# Nanobody mutations against a Sphingomonas RelE/ParE family toxin

The target is a RelE/ParE family toxin of a type II toxin-antitoxin system from Sphingomonas.

Target sequence, possibly a single domain of the protein: MAIVSWSIAASVELQAIIDFIDLSDSPAADRLGRRLAAAARSLDTFPNRGCEIAPGIRQLSVVYPYLIRYRVAGDRFEILSVRHGARDEDG

Starting nanobody, numbered sequentially rather than by an antibody scheme: QVQLQESGGGLVQAGGSLRLSCAASGSFSRNSAMGWYRQAPGKQREFVAISYIVQDYYAGSVKGRFTISRDNAKNTVYLQMNSLEPEDTAVYYCNVRKAGRDYWGQGTQVTVSA

Here is the predicted structure of the unmutated complex.
């Protein structure tokens, strides 16, 4: 059985995303939060849903446009980050 | 803005239990992170527990003894405190984190006697 946990950094990142949406549409913020949490929980059953992007690091993209990165260590999965998939990194 | 009202504090013997409540009102959203901090006399305010959307976190000193929970219909966060020890004596403050800002209640006193 897989163990899925959230780093505090990832929890804070998700919270910030939800807080932003919540300013204008609280029901939408609630639905998105539940969908992202469910996607992360699904790793206990479907650990290979994400794509490997580095050794031991996978990325889950099933909740458009958000990307969930997680570390895999044996049967433990740690959610490392949640970010919007826009190309804001190109700065 | 956000108004927070704590309740449920009091005097309890070591080994006992208390349940703190914090009702939020004003421009509060049930999607906000809510938590608890405490301050003992002569000490700085310290973290106790926080409930984010996806996971709850606890200070090491209370893990396994305290449980944070929320009732979103009532905009209320709770702290169930079991196996209380004298070192848990403090004023307990409710906290809401919204858009990088912290909002605080007035605090409720918890006193644990030996």
């Amino acid at each position: 059985m897989a163990i899925v946990s959230w780093s505090i950094a990832a929890s804070v990142e998700l919270q910030a995303i939800i807080d932003f949406i919540d300013l204008s549409d609280s029901p939408a913020a609630d639905r998105l939060g539940r969908r992202l949490a469910a996607a992360a929980r699904s790793l206990d059953t479907f650990p290979n849903r994400g794509c490997e992007i580095a050794p031991g690091i996978r990325q889950l993209s099933v909740v458009y446009p958000y990307l969930i990165r997680y570390r895999v260590a044996g049967d433990r999965f740690e959610i490392l980050s949640v970010r919007h998939g826009a190309r804001d990194e190109d700065g | 803005q956000v108004q927070l009202q704590e309740s449920g504090g009091g005097l309890v013997q070591a080994g006992g239990s208390l349940r703190l409540s914090c009702a939020a009102s004003g421009s509060f959203s049930r999607n906000s992170a809510m938590g608890w901090y405490r301050q003992a006399p002569g000490k700085q305010r310290e973290f106790v527990a926080i409930s984010y959307i996806v996971q709850d976190y606890y200070a090491g000193s209370v893990k396994g003894r305290f449980t944070i929970s929320r009732d979103n219909a009532k905009n209320t966060v709770y702290l169930q405190m079991n196996s209380l020890e004298p070192e848990d004596t403090a004023v307990y403050y409710c906290n809401v984190r919204k858009a990088g800002r912290d909002y605080w209640g007035q605090g409720t006193q918890v006193t644990v006697s030996a």

Every structure and binding effect here is computed rather than measured, and is best read as a plausible guess.

## CDR1, CDR2 and the target helices

Trial 1 makes the mutation R30G in CDR1, and predicted binding is essentially unchanged. Neither the binder's Arg30 nor the glycine replacing it keeps a steady contact with the target, so the side chain appears dispensable in this pose. The starting sequence remains the working design.

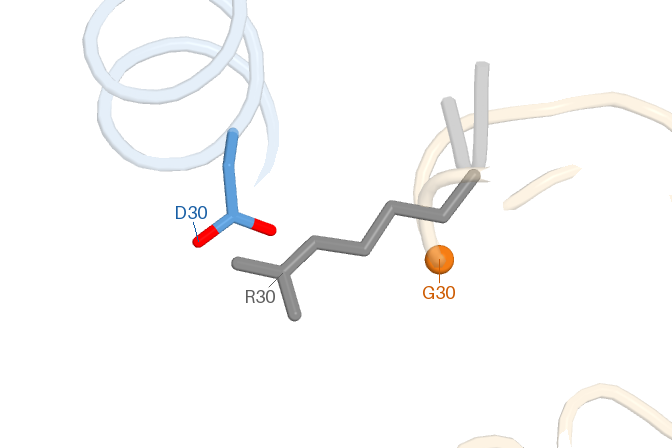
R30G near target Asp30, with the old side chain in gray, the new residue in orange and the target in blue. The close-ups each come from a single predicted structure, whose polar contacts are dashed; the text follows the consensus of the predictions, so the two can differ.

Trial 2, I53V in CDR2, has a neutral predicted effect. Binder Ile53 rests against target Gln15, Ile18 and Gly33, and its backbone hydrogen-bonds to Gln15. Valine, one carbon smaller, keeps the bond but loses the packing, while binder Asn31 gains a contact with target Ala29. The lost packing may matter little, or the gain may offset it. The mutation is not kept.

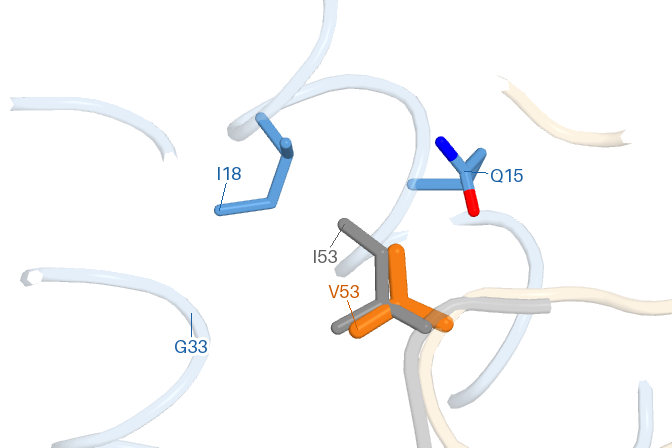
I53V with target Gln15, Ile18 and Gly33.

Trial 3 introduces Y52L in CDR2, which is predicted to impair binding. The ring of binder Tyr52 lies across Ser11, Val12 and Gln15 on a target helix. Leucine still meets Ser11 and Gln15 but no longer reaches Val12, suggesting that a broad aromatic ring covers this surface better than a shorter, branched chain. Tyr52 stays.

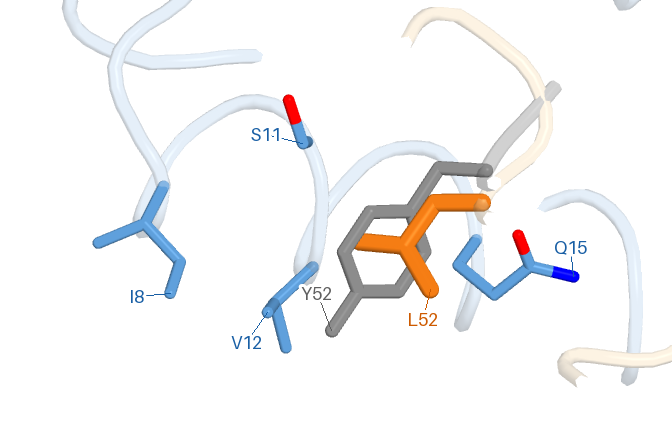
Y52L with target Ile8, Ser11, Val12 and Gln15.

Trial 4 combines S29D, I53F, V54I and R97K, and the predicted effect is strongly negative. In the working design, Ser29 hydrogen-bonds to target Asp22, Arg97 grazes target Asp19, and Val54, next to Ile53, sits among target Trp6, Ser11, Leu14 and Ala37. The variant cannot be placed reliably, so its contacts are unknown. An aspartate near Asp22 could be repelled, and enlarging adjacent CDR2 residues could crowd the interface, but neither cause is isolated. None of the mutations is retained.

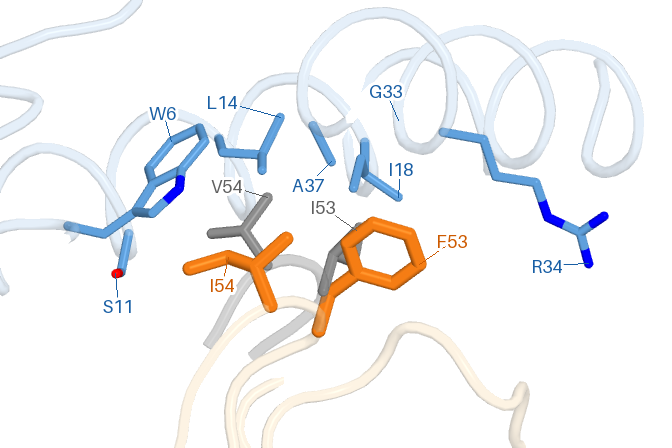
V54I and I53F with target Trp6, Leu14, Ile18, Arg34 and Ala37.

Trial 5 tests I53D alone and is predicted to impair binding severely. No dependable bound arrangement emerges. Binder Ile53 faces a largely nonpolar patch around target Ile18 and Gly33, where a carboxylate would probably shed water without finding a compensating partner. Since valine is tolerated here, charge is a likelier problem than reduced size. The working design keeps isoleucine.

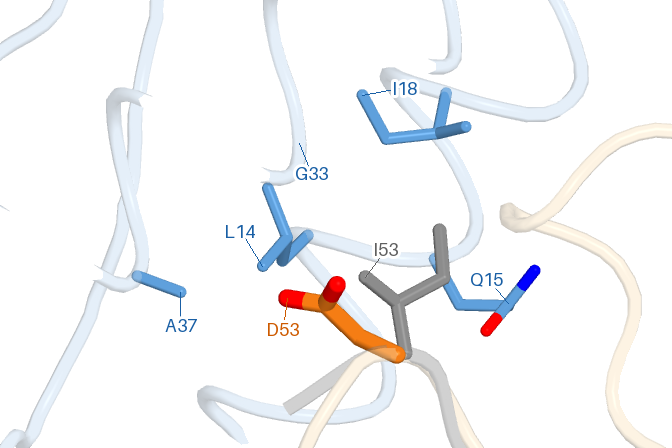
I53D, laid onto the earlier design's pose, with target Leu14, Gln15, Ile18, Gly33 and Ala37.

Trial 6 brings together S29G, A33L, V54I and Y57L, with a negative predicted effect. Binder Tyr57 hydrogen-bonds to target Ser11 and the backbone of Trp6 and Ser7, and also lies against Ile8 and Ser11. Leucine has no hydroxyl and retains only the Ile8 contact. Binder Gly29 loses the bond to target Asp22, whereas Leu33 still touches target Gln15 and Ile54 keeps valine's partners. Binder Gln55 gains a hydrogen bond to target Ser11. Losing the tyrosine's polar network is a plausible cause, though the mutations are not tested separately. The set is discarded.

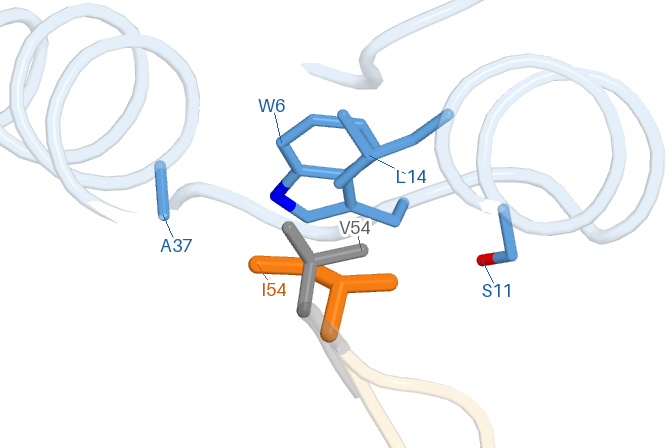
V54I with target Trp6, Ser11, Leu14 and Ala37.

Trial 7 applies S29E, S32T, Y52A and A99V, which together are predicted to impair binding greatly. Beforehand, binder Ser32 only brushes target Gln15 and Asp19, and binder Ala99 just reaches Asp19. Afterwards, the nanobody's position is too uncertain to read contacts. Removing the Tyr52 ring may be costly, as trial 3 suggests, and Glu29 could bring negative charge near target Asp22. The working design is unchanged.

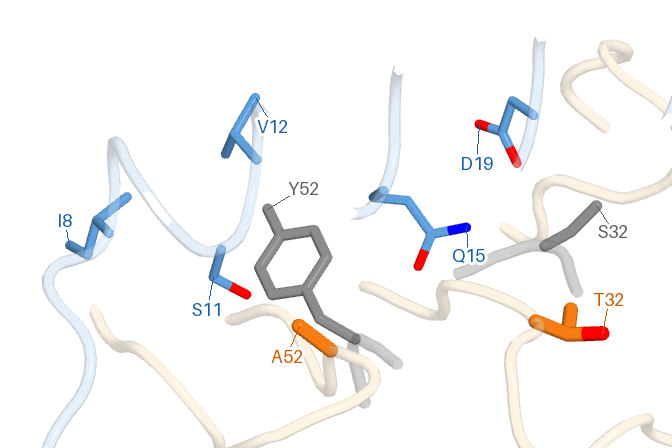
Y52A and S32T with target Ile8, Ser11, Val12, Gln15 and Asp19.

Trial 8 pairs N31T with I53V and leaves predicted binding about level. Binder Asn31 nestles against target Ile18, Asp22 and Asp30, hydrogen-bonding to Asp22 and the Ser26 backbone. Threonine bonds to Asp30 instead, while keeping the Ile18 and Asp30 packing and a backbone bond to target Gln15. Binder Val53 now touches only target Leu14. Elsewhere, binder Arg97 gains a salt bridge to target Asp19, and binder Tyr52 loses target Val12. These exchanges seem to cancel, and the pair is not adopted.

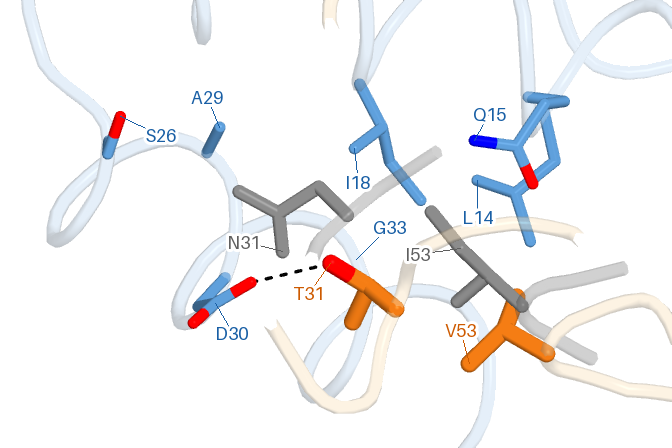
N31T and I53V with target Leu14, Gln15, Ile18, Ser26 and Asp30.

In trial 9, the mutations are S29T, I53L, V54M and K98R, and the predicted effect is sharply negative. The variant has no trustworthy pose to explain this. Binder Lys98 has no stable target contact in the working design, whereas Ile53 and Val54 fit against the target helices. Replacing both beta-branched residues, one with a long methionine, might spoil that fit even though both remain hydrophobic. All four mutations are dropped.

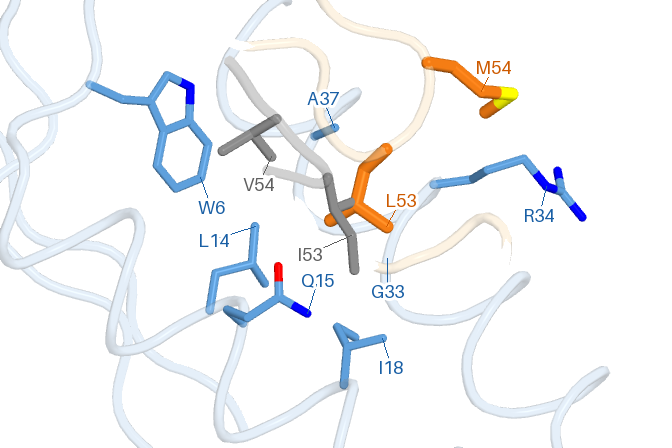
I53L and V54M with target Trp6, Leu14, Ile18, Gly33 and Ala37.

Trial 10 makes Q55F in CDR2 and is predicted to impair binding by a wide margin. Binder Gln55 leans on target Trp6 and hydrogen-bonds to its backbone. With phenylalanine, the complex is no longer modelled with confidence. The rigid ring may be hard to accommodate beside the target strand. It also cannot form the hydrogen bond, but this trial does not show that the bond is needed. The mutation is rejected.

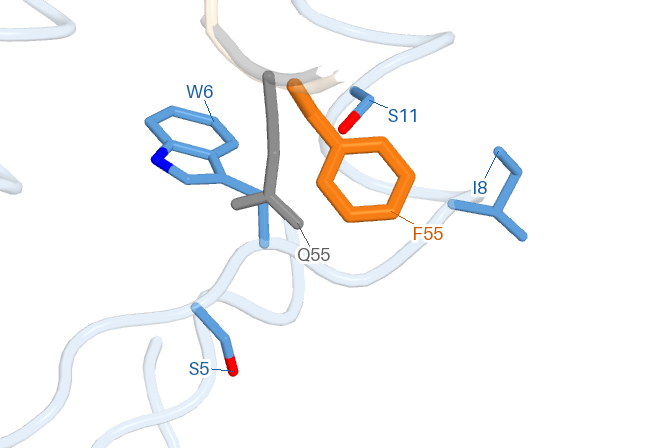
Q55F with target Ser5, Trp6, Ile8 and Ser11.

## CDR3 and the edges of the interface

Trial 11 introduces G100F in CDR3, which is predicted to improve binding. Binder Gly100 has no lasting contact with the target. Phenylalanine spreads over target Ala16, Asp19, Phe20 and Leu23, and its backbone hydrogen-bonds to Asp19. That aspartate also gains a salt bridge from binder Arg97 and a backbone hydrogen bond from binder Ala99, while binder Asn31 adds a bond to target Asp30. The ring probably buries a hydrophobic stretch of helix and helps seat the loop for these polar contacts. G100F enters the working design.

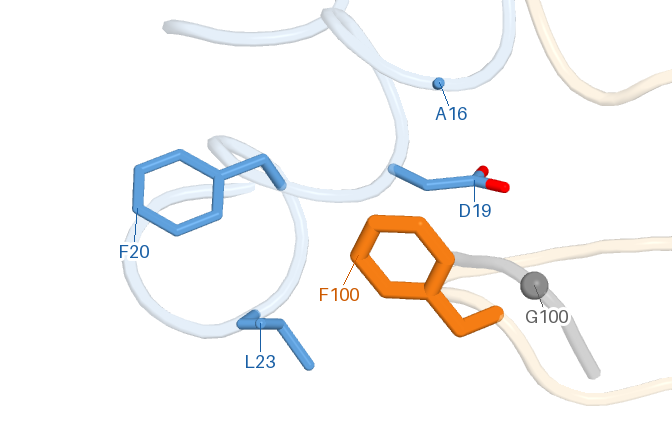
G100F, with the old binder laid onto the new pose, beside target Ala16, Asp19, Phe20 and Leu23.

Trial 12, R30H, makes no appreciable difference to predicted binding. In the working design, binder Arg30 now sits near target Arg34, another positive charge. Histidine removes that pairing and only skims target Asp30. Any repulsion relieved is apparently minor, in keeping with the neutral glycine substitution in trial 1. Arg30 stays.

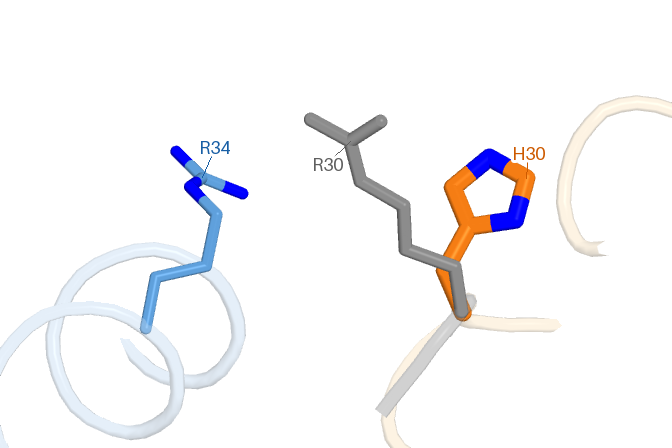
R30H with target Arg34.

Trial 13 combines R97H and F100L, and the predicted effect is negative. Binder His97 scarcely reaches target Asp19, so the salt bridge disappears. Binder Leu100 holds only target Leu23 out of the patch that phenylalanine covers, and loses the backbone bond to Asp19. Binder Ala99 also gives up its bond to target Asp19 and its packing against Asp22. CDR3 seems to loosen as a whole, although each mutation's share is unknown. Neither is kept.

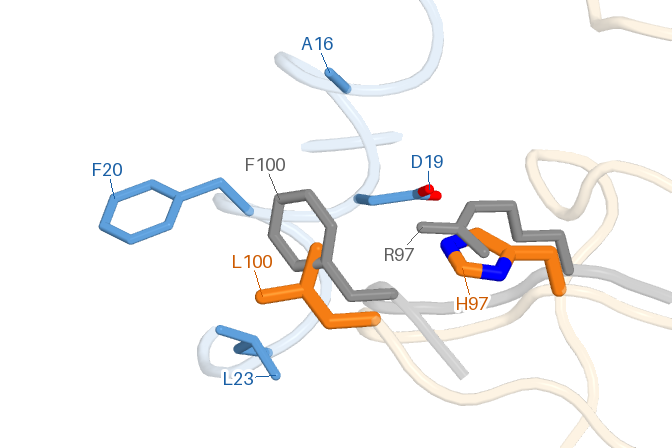
F100L and R97H with target Ala16, Asp19, Phe20 and Leu23.

Trial 14 pairs S29Y with Q55G and is predicted to improve binding. In the working design, Ser29 now hydrogen-bonds to target Asp30, and Gln55 engages target Trp6. Neither replacement makes a persistent contact. Hydrogen bonds from binder Asn31 to target Asp30 and from binder Tyr57 to the target Ile8 backbone also go, while binder Arg30 gains a salt bridge with target Asp30. These changes are mostly losses and do not readily explain the result. They do suggest that the trouble with Q55F is bulk more than a missing bond. Both mutations join G100F in the working design.

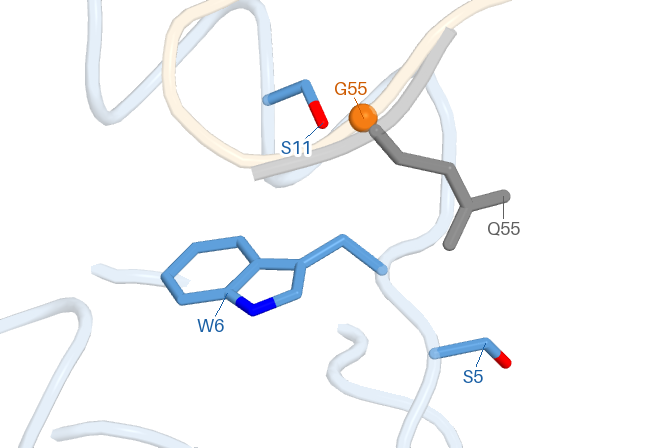
Q55G with target Ser5, Trp6 and Ser11.

For trial 15, K98A in CDR3, the predicted effect is negative. Although uninvolved in the starting complex, binder Lys98 now lies against target Asp22 and forms a salt bridge with it. Alanine makes only glancing contact with Asp19 and Asp22. This acidic part of the helix appears to favor a long, positively charged side chain, and Lys98 is retained.

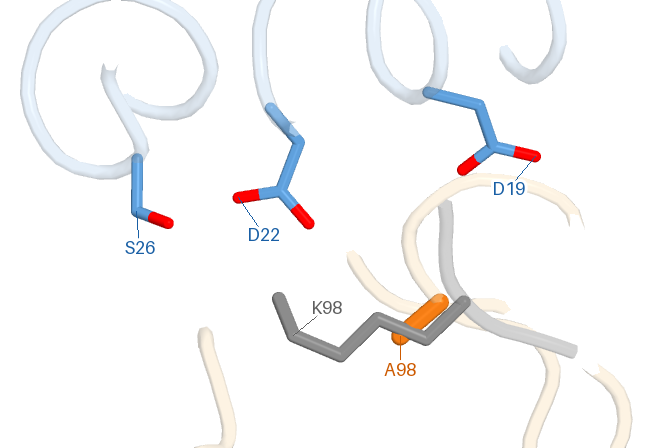
K98A with target Asp19, Asp22 and Ser26.

## The surface around target Gln15

Trial 16 makes A33D, Y52K, Y57L and F100H, a combination predicted to impair binding heavily. In the working design, Ala33 and Tyr52 both touch target Gln15, Tyr57 holds the target segment from Trp6 to Ser11, and Phe100 covers the patch around target Phe20. The variant settles into no reliable pose. It puts charges at packed positions, removes the Tyr57 hydroxyl and makes the CDR3 ring more polar, any of which could contribute. Nothing is carried forward from it.

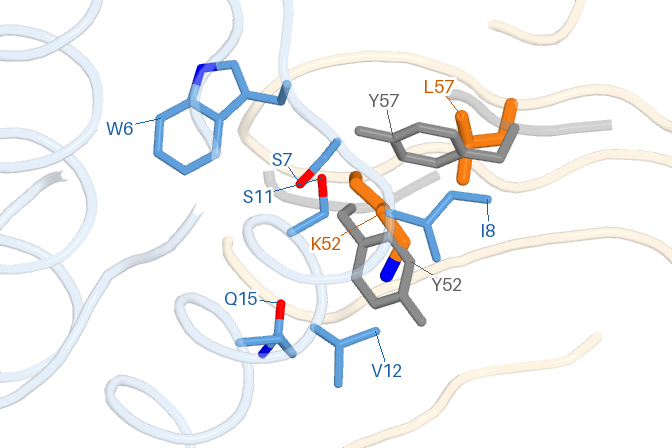
Y57L and Y52K with target Trp6, Ser7, Ile8, Ser11, Val12 and Gln15.

Trial 17 combines Y29S, R30H, N31H and I53F, and the predicted effect is positive. The restored binder Ser29 hydrogen-bonds to target Ser26. Binder His30 loses both the salt bridge to target Asp30 and the like-charge encounter with target Arg34. Binder His31 keeps asparagine's packing and its bonds to target Gln15 and Asp22, but trades bonds to the Ser26 and Asp30 backbone for packing against Ser26. Binder Phe53 stays on target Ile18 and Gly33, exchanges Leu14 for Arg34, and makes a backbone bond to Gln15.

Elsewhere, binder Val54 gains a backbone bond to target Ser11 and loses Ala37, binder Ala99 reaches target Leu23, and binder Arg97 loses its salt bridge to target Asp19. The new rings at 31 and 53 may cover the space between the target helices more fully, but no single mutation can be credited. I53F also appears in trial 4, so its accompanying residues evidently matter. All four mutations enter the working design.

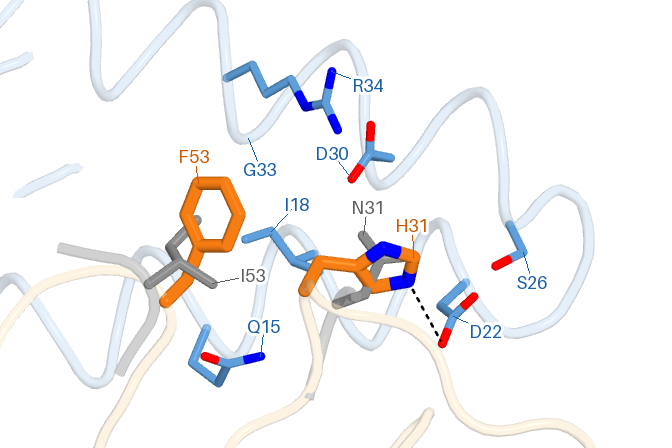
N31H and I53F with target Gln15, Ile18, Asp22, Ser26, Gly33 and Arg34.

## The whole interface

The best design overall comes from trial 17 and differs from the start by R30H, N31H, I53F, Q55G and G100F. Its predicted binding is far better than that of the starting nanobody, and its interface is modelled with confidence.

Final sequence: QVQLQESGGGLVQAGGSLRLSCAASGSFSHHSAMGWYRQAPGKQREFVAISYFVGDYYAGSVKGRFTISRDNAKNTVYLQMNSLEPEDTAVYYCNVRKAFRDYWGQGTQVTVSA

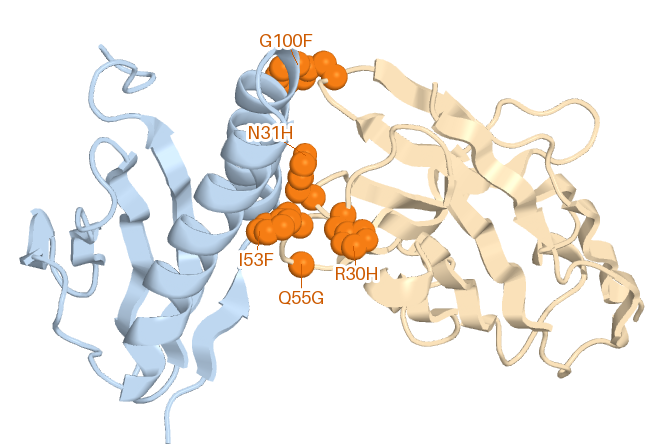
The whole final complex, with the target in pale blue, the binder in pale orange and side chains that differ from the start as orange spheres.

The predictions favor a binder that follows the target helix from Ile8 to Leu23 using all three CDRs. The clearest single gain is phenylalanine at binder position 100, over target Ala16, Phe20 and Leu23. Nearby, binder Lys98 supplies a positive charge for target Asp22. At the other end, binder Tyr52 covers target Ser11, Val12 and Gln15 better than leucine does, and binder Tyr57 offers both a ring and hydrogen bonding, although it is never mutated alone.

In the middle, binder position 53 suits a nonpolar side chain facing target Ile18 and Gly33. Position 31 accepts asparagine, threonine or histidine, each able to pack while bonding to a target aspartate. Small Ala33 and compact Val54 are the safer choices in the binder, with the caveat that their replacements appear only in combinations. Binder position 30 is permissive, and position 55 tolerates glycine.

The predictions argue most directly against aspartate at binder position 53, a bulky ring at 55, and trimming Tyr52 or Lys98. Less certainly, they disfavor acidic residues at 29, leucine at 57, and replacing Arg97 and Phe100 together with smaller side chains.